A surface crowded with arginines and histidines poses an awkward chemical problem: a binder must replace the water around these polar groups while also covering the hydrophobic side chains and exposed backbone nearby. The target here was a SprT family metallopeptidase from Limosilactobacillus, and the designs were variants of an 89-residue minibinder. All structures were computed, and all outcomes came from assessing their modelled interfaces rather than from measurement.

Target sequence: MNNADLQRLTEQWSLAAFHRPFAHRIFFNSRLKTTGGRYHLEDGHIDINPLMYTEFDLANLKRVVLHELCHYHLHQTGQDYHHRSTAFRTLLAQVGGSRYAPVTSKARPRKVKWVYQCSGCGITIGRQRRFNTRRYVCRRCGHHFYLKN

Starting binder: QEPDYVEFNREDLFYLIQENAEEFREFARRNRRRGRRLRRLDEEDDTESDEFVDEMADFVLLVLRRLGIRPRRIRFDLGGEASLLEVLV

Predicted complex (target, then binder):
Amino acid sequence: MNNADLQRLTEQWSLAAFHRPFAHRIFFNSRLKTTGGRYHLEDGHIDINPLMYTEFDLANLKRVVLHELCHYHLHQTGQDYHHRSTAFRTLLAQVGGSRYAPVTSKARPRKVKWVYQCSGCGITIGRQRRFNTRRYVCRRCGHHFYLKN
Amino acid sequence: QEPDYVEFNREDLFYLIQENAEEFREFARRNRRRGRRLRRLDEEDDTESDEFVDEMADFVLLVLRRLGIRPRRIRFDLGGEASLLEVLV
């Protein structure tokens, strides 16, 4: 699949799902690694991670494009386009777009130098850098971490 | 009126930076030794760095204060183990 195919599919999907034309540019950006796609506010273009198709399928690509089209159509019509807005959440559900992109092969493993453990629930995390344990808490239980190593 | 937390994934941060581009450039310039990481949203290796999360927390707080929003915590949903941490405000 090339950029011309992506453009044509996106134009078709926009009309079918939103009843509005997609009037801007969409293309693949191979520099994207874990990000599935982005809607650019300044010029209204969308770029898509080609791994959303090549590592998955057309259905996954469609769900990622529908997600970006939600941002596009809300922004183009002056509505709140942020993920947390009711408008975005409602529109995404209506069109069947994905909220989150799947994990790709370019998700790089991190080198772990420091191991911390939650003082409440015992979960461990690995970090490349030490962190301020007064500033950060465990998302699961709210307790502080301590350095194990 | 004060939300318990505000959550940001990569795309949310991308919009925050675009919406506050001049302020972000000034913020990045003031943090010169770390500004290279802030410019690397297109190079997602650095967006998973521990230092990026710290610096983005500072920038997010700066923007939220200007908007009058004062959450107790900031959550970053960037994948991996970074998603197990919350920043206390």

In the starting model, the binder's first helix lay against target His67, His71 and His83. Its fourth helix faced target Arg127, Arg129 and Arg135, and its third strand paired with the target backbone around Val137.

## Step 1: Y15R and D50E

Together, Y15R and D50E made a poorer predicted binder and were dropped. In the first helix, binder Tyr15 had hydrogen-bonded to the backbone of target Tyr39 and nestled among Tyr39, Leu41, His71 and Tyr81. Arginine reached only His71 and Tyr81. In the fourth helix, Glu50 added a salt bridge to target Arg110. Lost aromatic packing seemed the likelier cause, although neither substitution was tested alone.

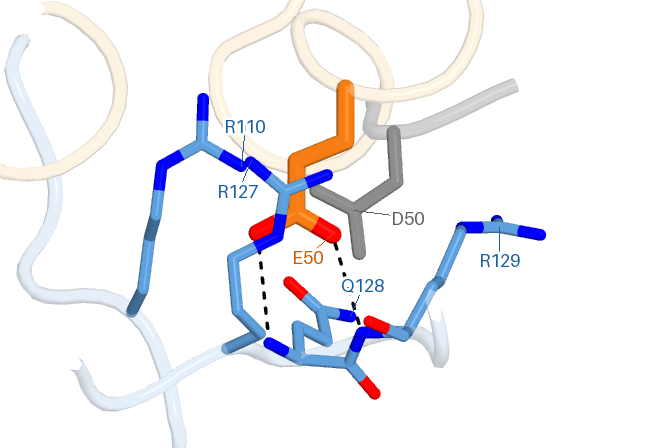
D50E, with the old side chain in gray, the new one in orange, and target Arg110, Arg127, Gln128 and Arg129 in blue. The close-ups each come from a single predicted structure, whose polar contacts are dashed; the description keeps to bonds found in a majority of the models.

## Step 2: V87L

Predicted affinity rose with V87L, and this variant became the running best. Valine in the binder's third strand had touched only target Tyr136, whereas leucine also lay against Arg135. The longer side chain probably covered more of the surface beside the paired strands.

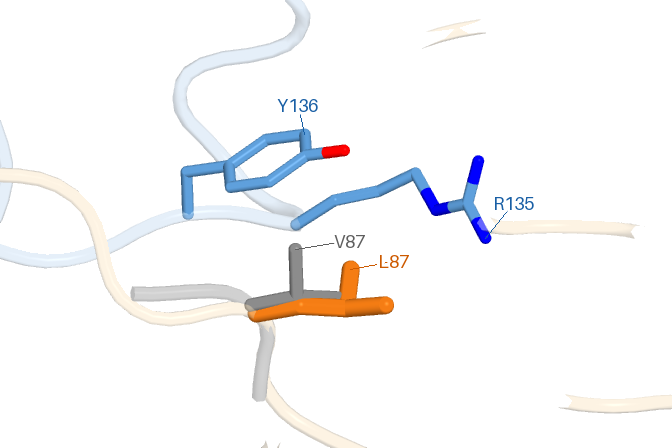
V87L beside target Arg135 and Tyr136.

## Step 3: N9S and E11L

The pair N9S and E11L was predicted to be damaging and was not kept. Binder Glu11, in the first helix, had hydrogen-bonded to target His67, His71 and His83. Leucine, whose side chain cannot make such bonds, rested against target Arg38 instead. Binder loop position 9 made little contact either way, so the lost histidine network was the more plausible explanation.

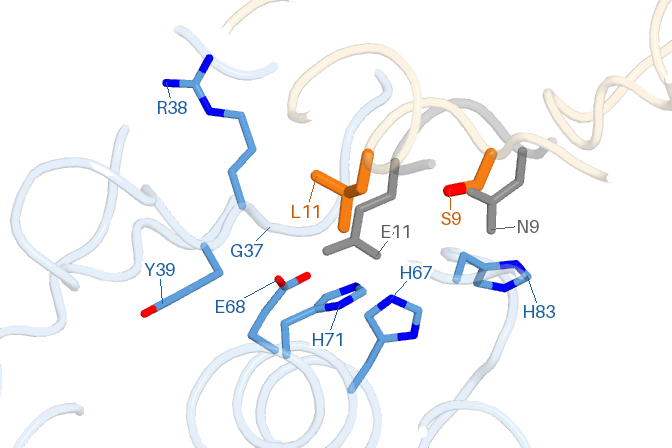
E11L and N9S near target Arg38, His67, Glu68, His71 and His83.

## Step 4: N9D

N9D came out ahead in the prediction and joined V87L in the running best. Binder Asn9 had only grazed target His83 and Arg99, but aspartate hydrogen-bonded to His83 and formed a salt bridge with Arg84. Binder Asp12 also engaged that arginine. A negative charge, added with almost no change in size, appeared to suit this basic target loop.

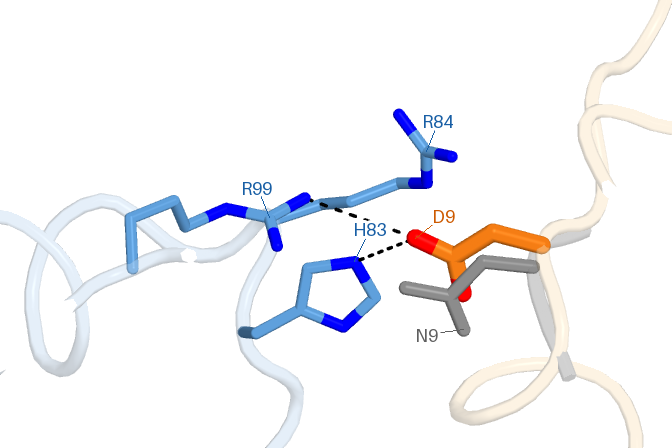
N9D with target His83, Arg84 and Arg99.

## Step 5: E81D

E81D was predicted to be tolerated, leaving the running best unchanged. Either acid in this binder loop lay against target Ile125 and hydrogen-bonded to the Gly126 backbone. Aspartate added a salt bridge to target Arg110, with no evident benefit.

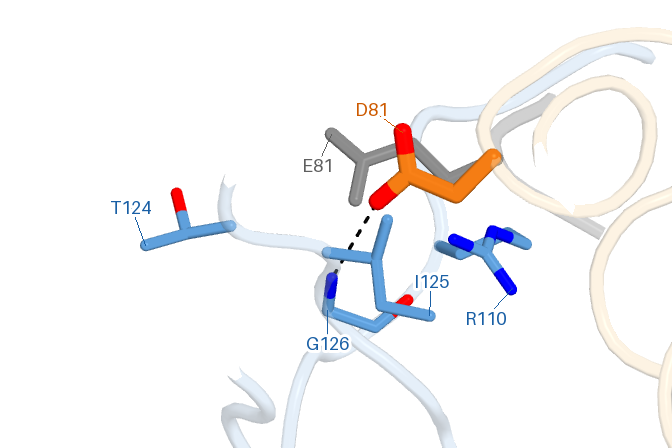
E81D near target Arg110, Ile125 and Gly126.

## Step 6: E44D and E48S

Predicted affinity held steady with E44D and E48S, and neither was retained. In the running best, Glu44 of the third helix only brushed target Arg31. Aspartate contacted target Lys33 and hydrogen-bonded to Thr34 and Thr35, but binder Asp45 lost its packing against that lysine, suggesting a trade between neighbours. Binder loop position 48 had little contact before or after.

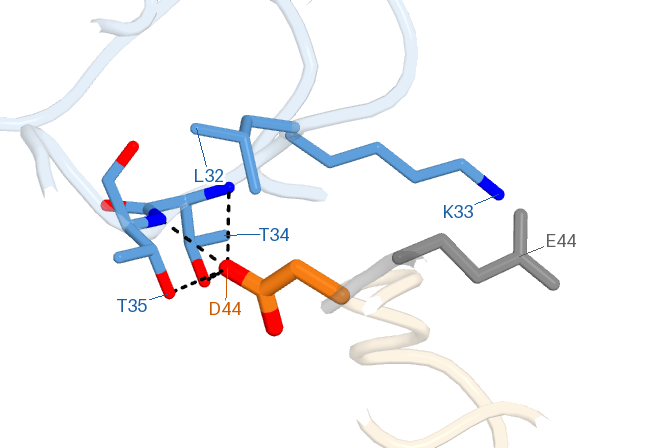
E44D near target Lys33, Thr34 and Thr35, with the old binder overlaid on the new pose.

## Step 7: S83Q

S83Q came out level in the prediction and was set aside. This binder loop residue hydrogen-bonded to target Arg139 through its own backbone in both models, which probably explained why the side chain mattered so little.

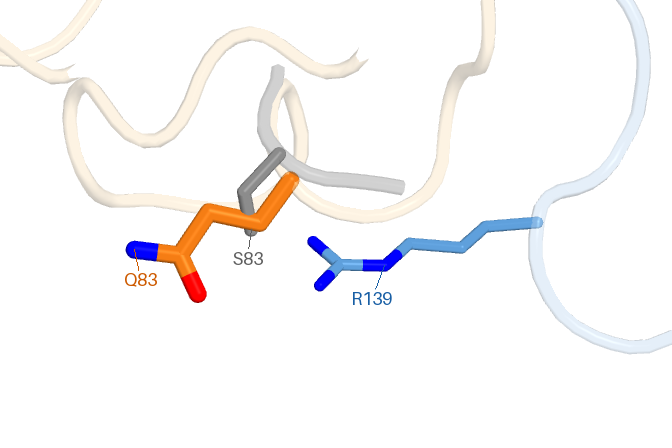
S83Q beside target Arg139.

## Step 8: F14Y

With F14Y, predicted binding was about the same, so the running best stood. Phe14 in the binder's first helix had rested against target Arg38 and His40. Tyrosine kept the Arg38 contact and hydrogen-bonded to His40 and the Tyr39 backbone. Binder Tyr15, however, lost its packing against target Tyr39, possibly offsetting the new bonds.

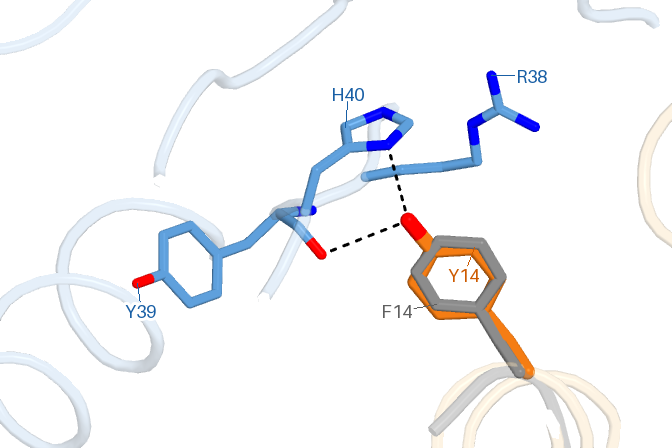
F14Y with target Arg38, Tyr39 and His40.

## Step 9: E81D and L87V

Combining E81D with the reversion L87V was predicted to be tolerated, and the running best kept Glu81 and Leu87. Aspartate preserved the loop's contacts with target Ile125 and Gly126, while valine gave up target Arg135. The contacts did not explain why undoing V87L cost nothing apparent here, so leucine's advantage may have depended on context.

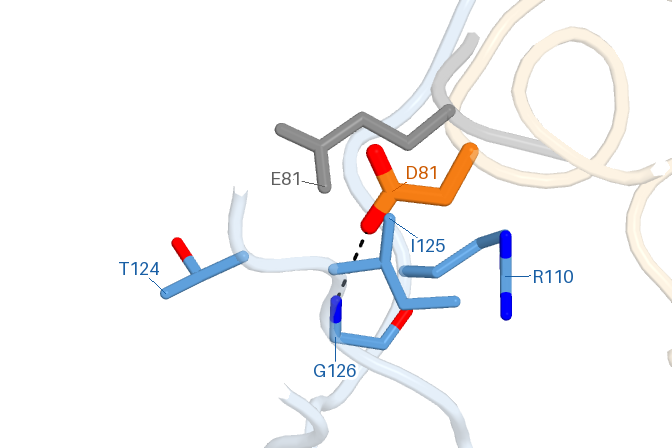
E81D alongside target Thr124, Ile125 and Gly126.

## Step 10: E86I

E86I left predicted affinity essentially unchanged and was not adopted. In the binder's third strand, both residues made the same backbone hydrogen bond with target Val137 and touched Arg139. Isoleucine added packing against Val137, but binder Glu7 and Ser83 lost their polar links to target Arg139, perhaps cancelling the gain.

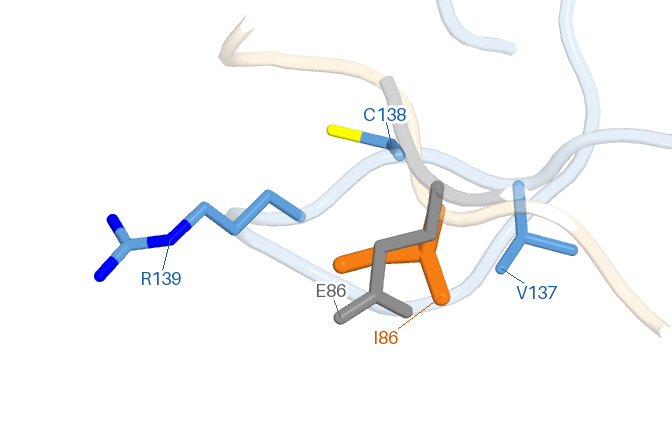
E86I beside target Val137, Cys138 and Arg139.

## Step 11: Y15H

Y15H gave neither a better nor a poorer predicted binder, and tyrosine stayed. Histidine retained the hydrogen bond to the target Tyr39 backbone and the packing against Leu41 and His71, though not against Tyr39 or Tyr81. Set beside the arginine of step 1, this suggested that a ring able to donate a hydrogen bond suited the position.

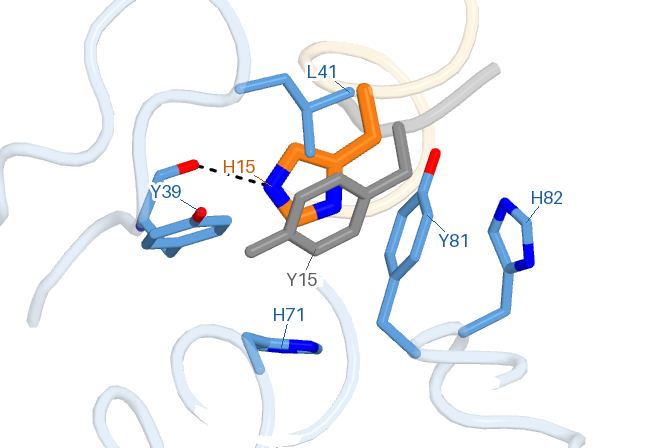
Y15H among target Tyr39, Leu41, His71, Tyr81 and His82.

## Step 12: D45E

The prediction was indifferent to D45E, which was not carried forward. Binder loop residue Asp45 had lain along target Lys33, Thr34 and Thr35, hydrogen-bonding to both threonines, whereas glutamate found no lasting partner. Binder Asp42 gained contacts with target Asn29 and Arg31, so this region may have compensated by rearranging.

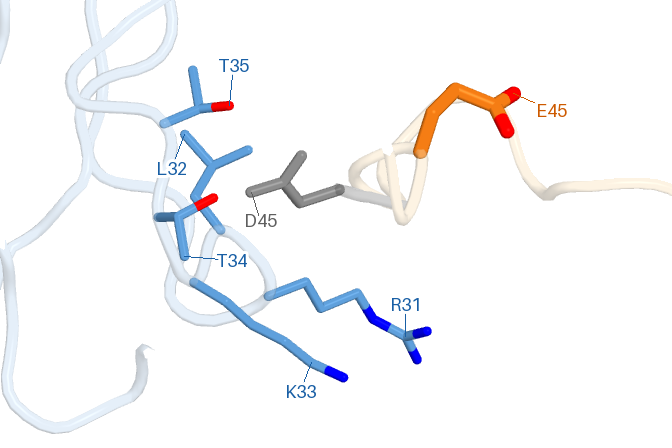
D45E near the target loop from Arg31 to Thr35.

## Step 13: A82S

A82S was predicted to be tolerated, without displacing the running best. Alanine in this binder loop had only skimmed target Arg110 and Arg127, and serine hydrogen-bonded to Arg127. That bond may have done little more than replace one to water.

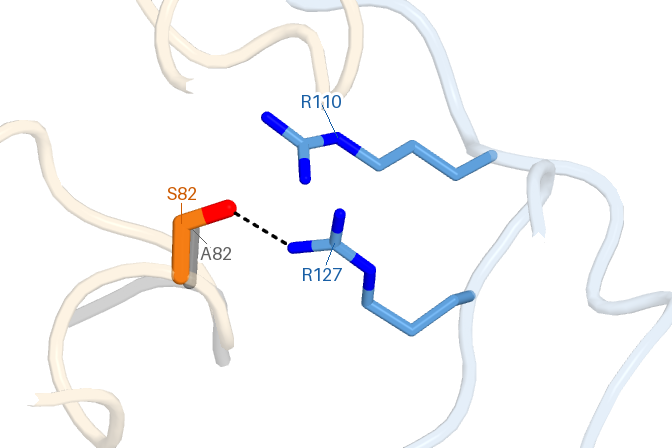
A82S with target Arg110 and Arg127.

## Step 14: F14L

Predicted affinity hardly moved with F14L, and phenylalanine was retained. Leucine lost the ring's packing against target His40 and scarcely reached Arg38, while contacts elsewhere came and went. Together with F14Y, this suggested that binder position 14 contributed less than its packing implied.

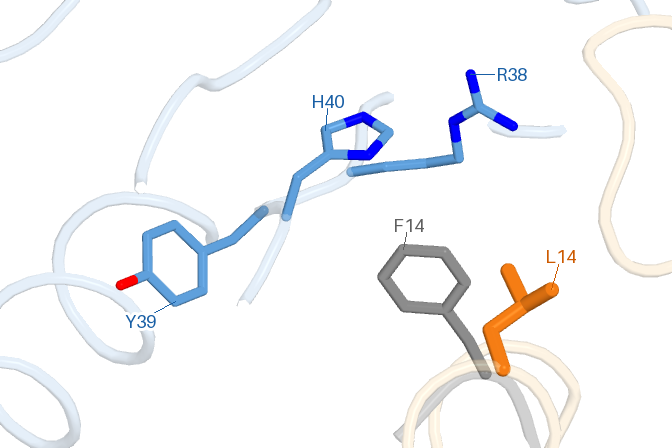
F14L beside target Arg38, Tyr39 and His40.

## Step 15: D42V and E81D

D42V with E81D was predicted to be advantageous, and both entered the running best. In the third helix, binder Asp42 had made only glancing contact with target Arg38, whereas Val42 hydrogen-bonded to it through its own backbone. Binder Asp81 kept the contacts with target Ile125 and Gly126. Since E81D alone had been neutral in step 5, the gain probably required D42V, perhaps through a shift of the helix, though valine was never tested by itself.

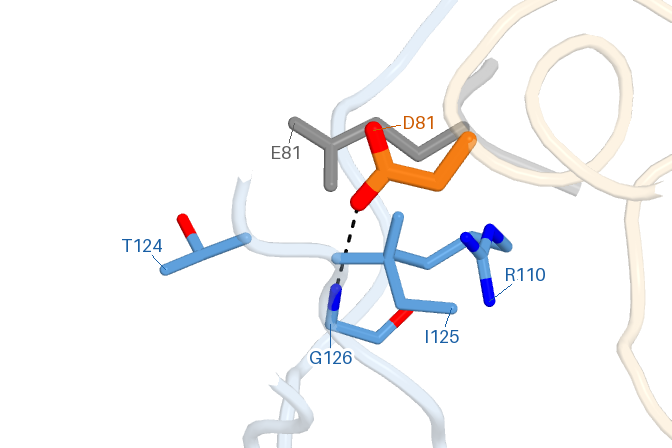
E81D with target Arg110, Thr124, Ile125 and Gly126.

## Step 16: E43Y and L84F

The variant with E43Y and L84F came out behind in the prediction and was discarded. In the binder loop, Phe84 reproduced leucine's packing against target Ile123 and Ile125 and its backbone bond with Arg139. In the third helix, the backbone bond to target Arg38 passed from binder Val42 to Tyr43, where glutamate had made little contact. Binder Asp12 and Asp50 lost some packing, but the contacts did not single out either substitution.

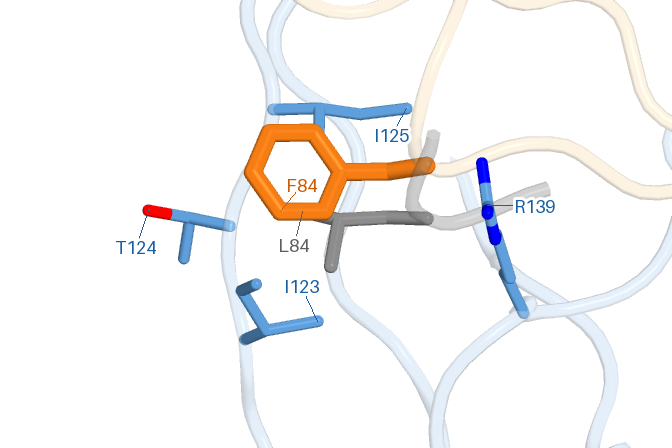
L84F near target Ile123, Ile125 and Arg139.

## Step 17: R75Q and D81Q

Predicted affinity fell with R75Q and D81Q, so neither was kept. In the binder's second strand, Gln75 replaced a like-charge approach to target Arg139 with a hydrogen bond, seemingly a useful exchange. Binder Gln81 still touched target Ile125 but lost the bond to the Gly126 backbone that both acids had made. Binder Asp9 also lost its salt bridge to target Arg84. These losses may have dominated, though the substitutions were not separated.

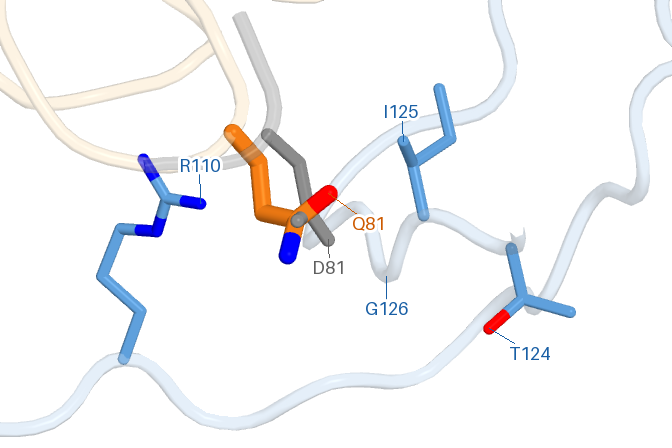
D81Q beside target Arg110, Ile125 and Gly126.

## The resulting design

The best design overall came from step 15 and carried N9D, D42V, E81D and V87L. It was a far better predicted binder than the start, and its interface was modelled with confidence.

Final sequence: QEPDYVEFDREDLFYLIQENAEEFREFARRNRRRGRRLRRLVEEDDTESDEFVDEMADFVLLVLRRLGIRPRRIRFDLGGDASLLELLV

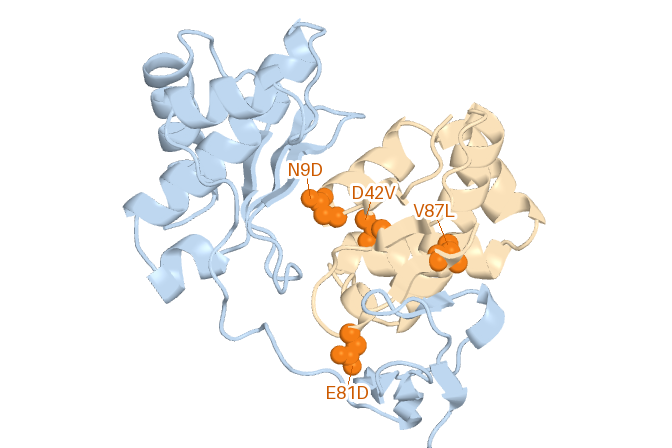
The whole final complex, with the target in pale blue, the binder in pale orange and side chains differing from the start as orange spheres.

## What the target wants from a binder

At the target's histidine cluster and neighbouring Arg84, the predictions favored acidic binder residues, notably Asp9 and Glu11 with Asp12 alongside, and a hydrogen-bonding ring at position 15, either tyrosine or histidine. Binder Asp50, Asp54 and Asp58 met further target arginines, although their individual worth was not tested.

Along the target strand, the favored design paired its backbone through binder residues 84, 86 and 88 and packed leucines at 84, 85, 87 and 88. An acid at binder position 81 held the target Gly126 backbone, and valine at binder position 42 was favored in company with Asp81.

Binder positions 14, 44, 45, 48, 82, 83 and 86 accepted the substitutions tried, and extra hydrogen bonds there brought no predicted gain. The combinations to avoid were Y15R with D50E, N9S with E11L, E43Y with L84F, and R75Q with D81Q. Their likeliest lesson was to preserve the binder's ring at position 15 and its carboxylates at positions 11 and 81.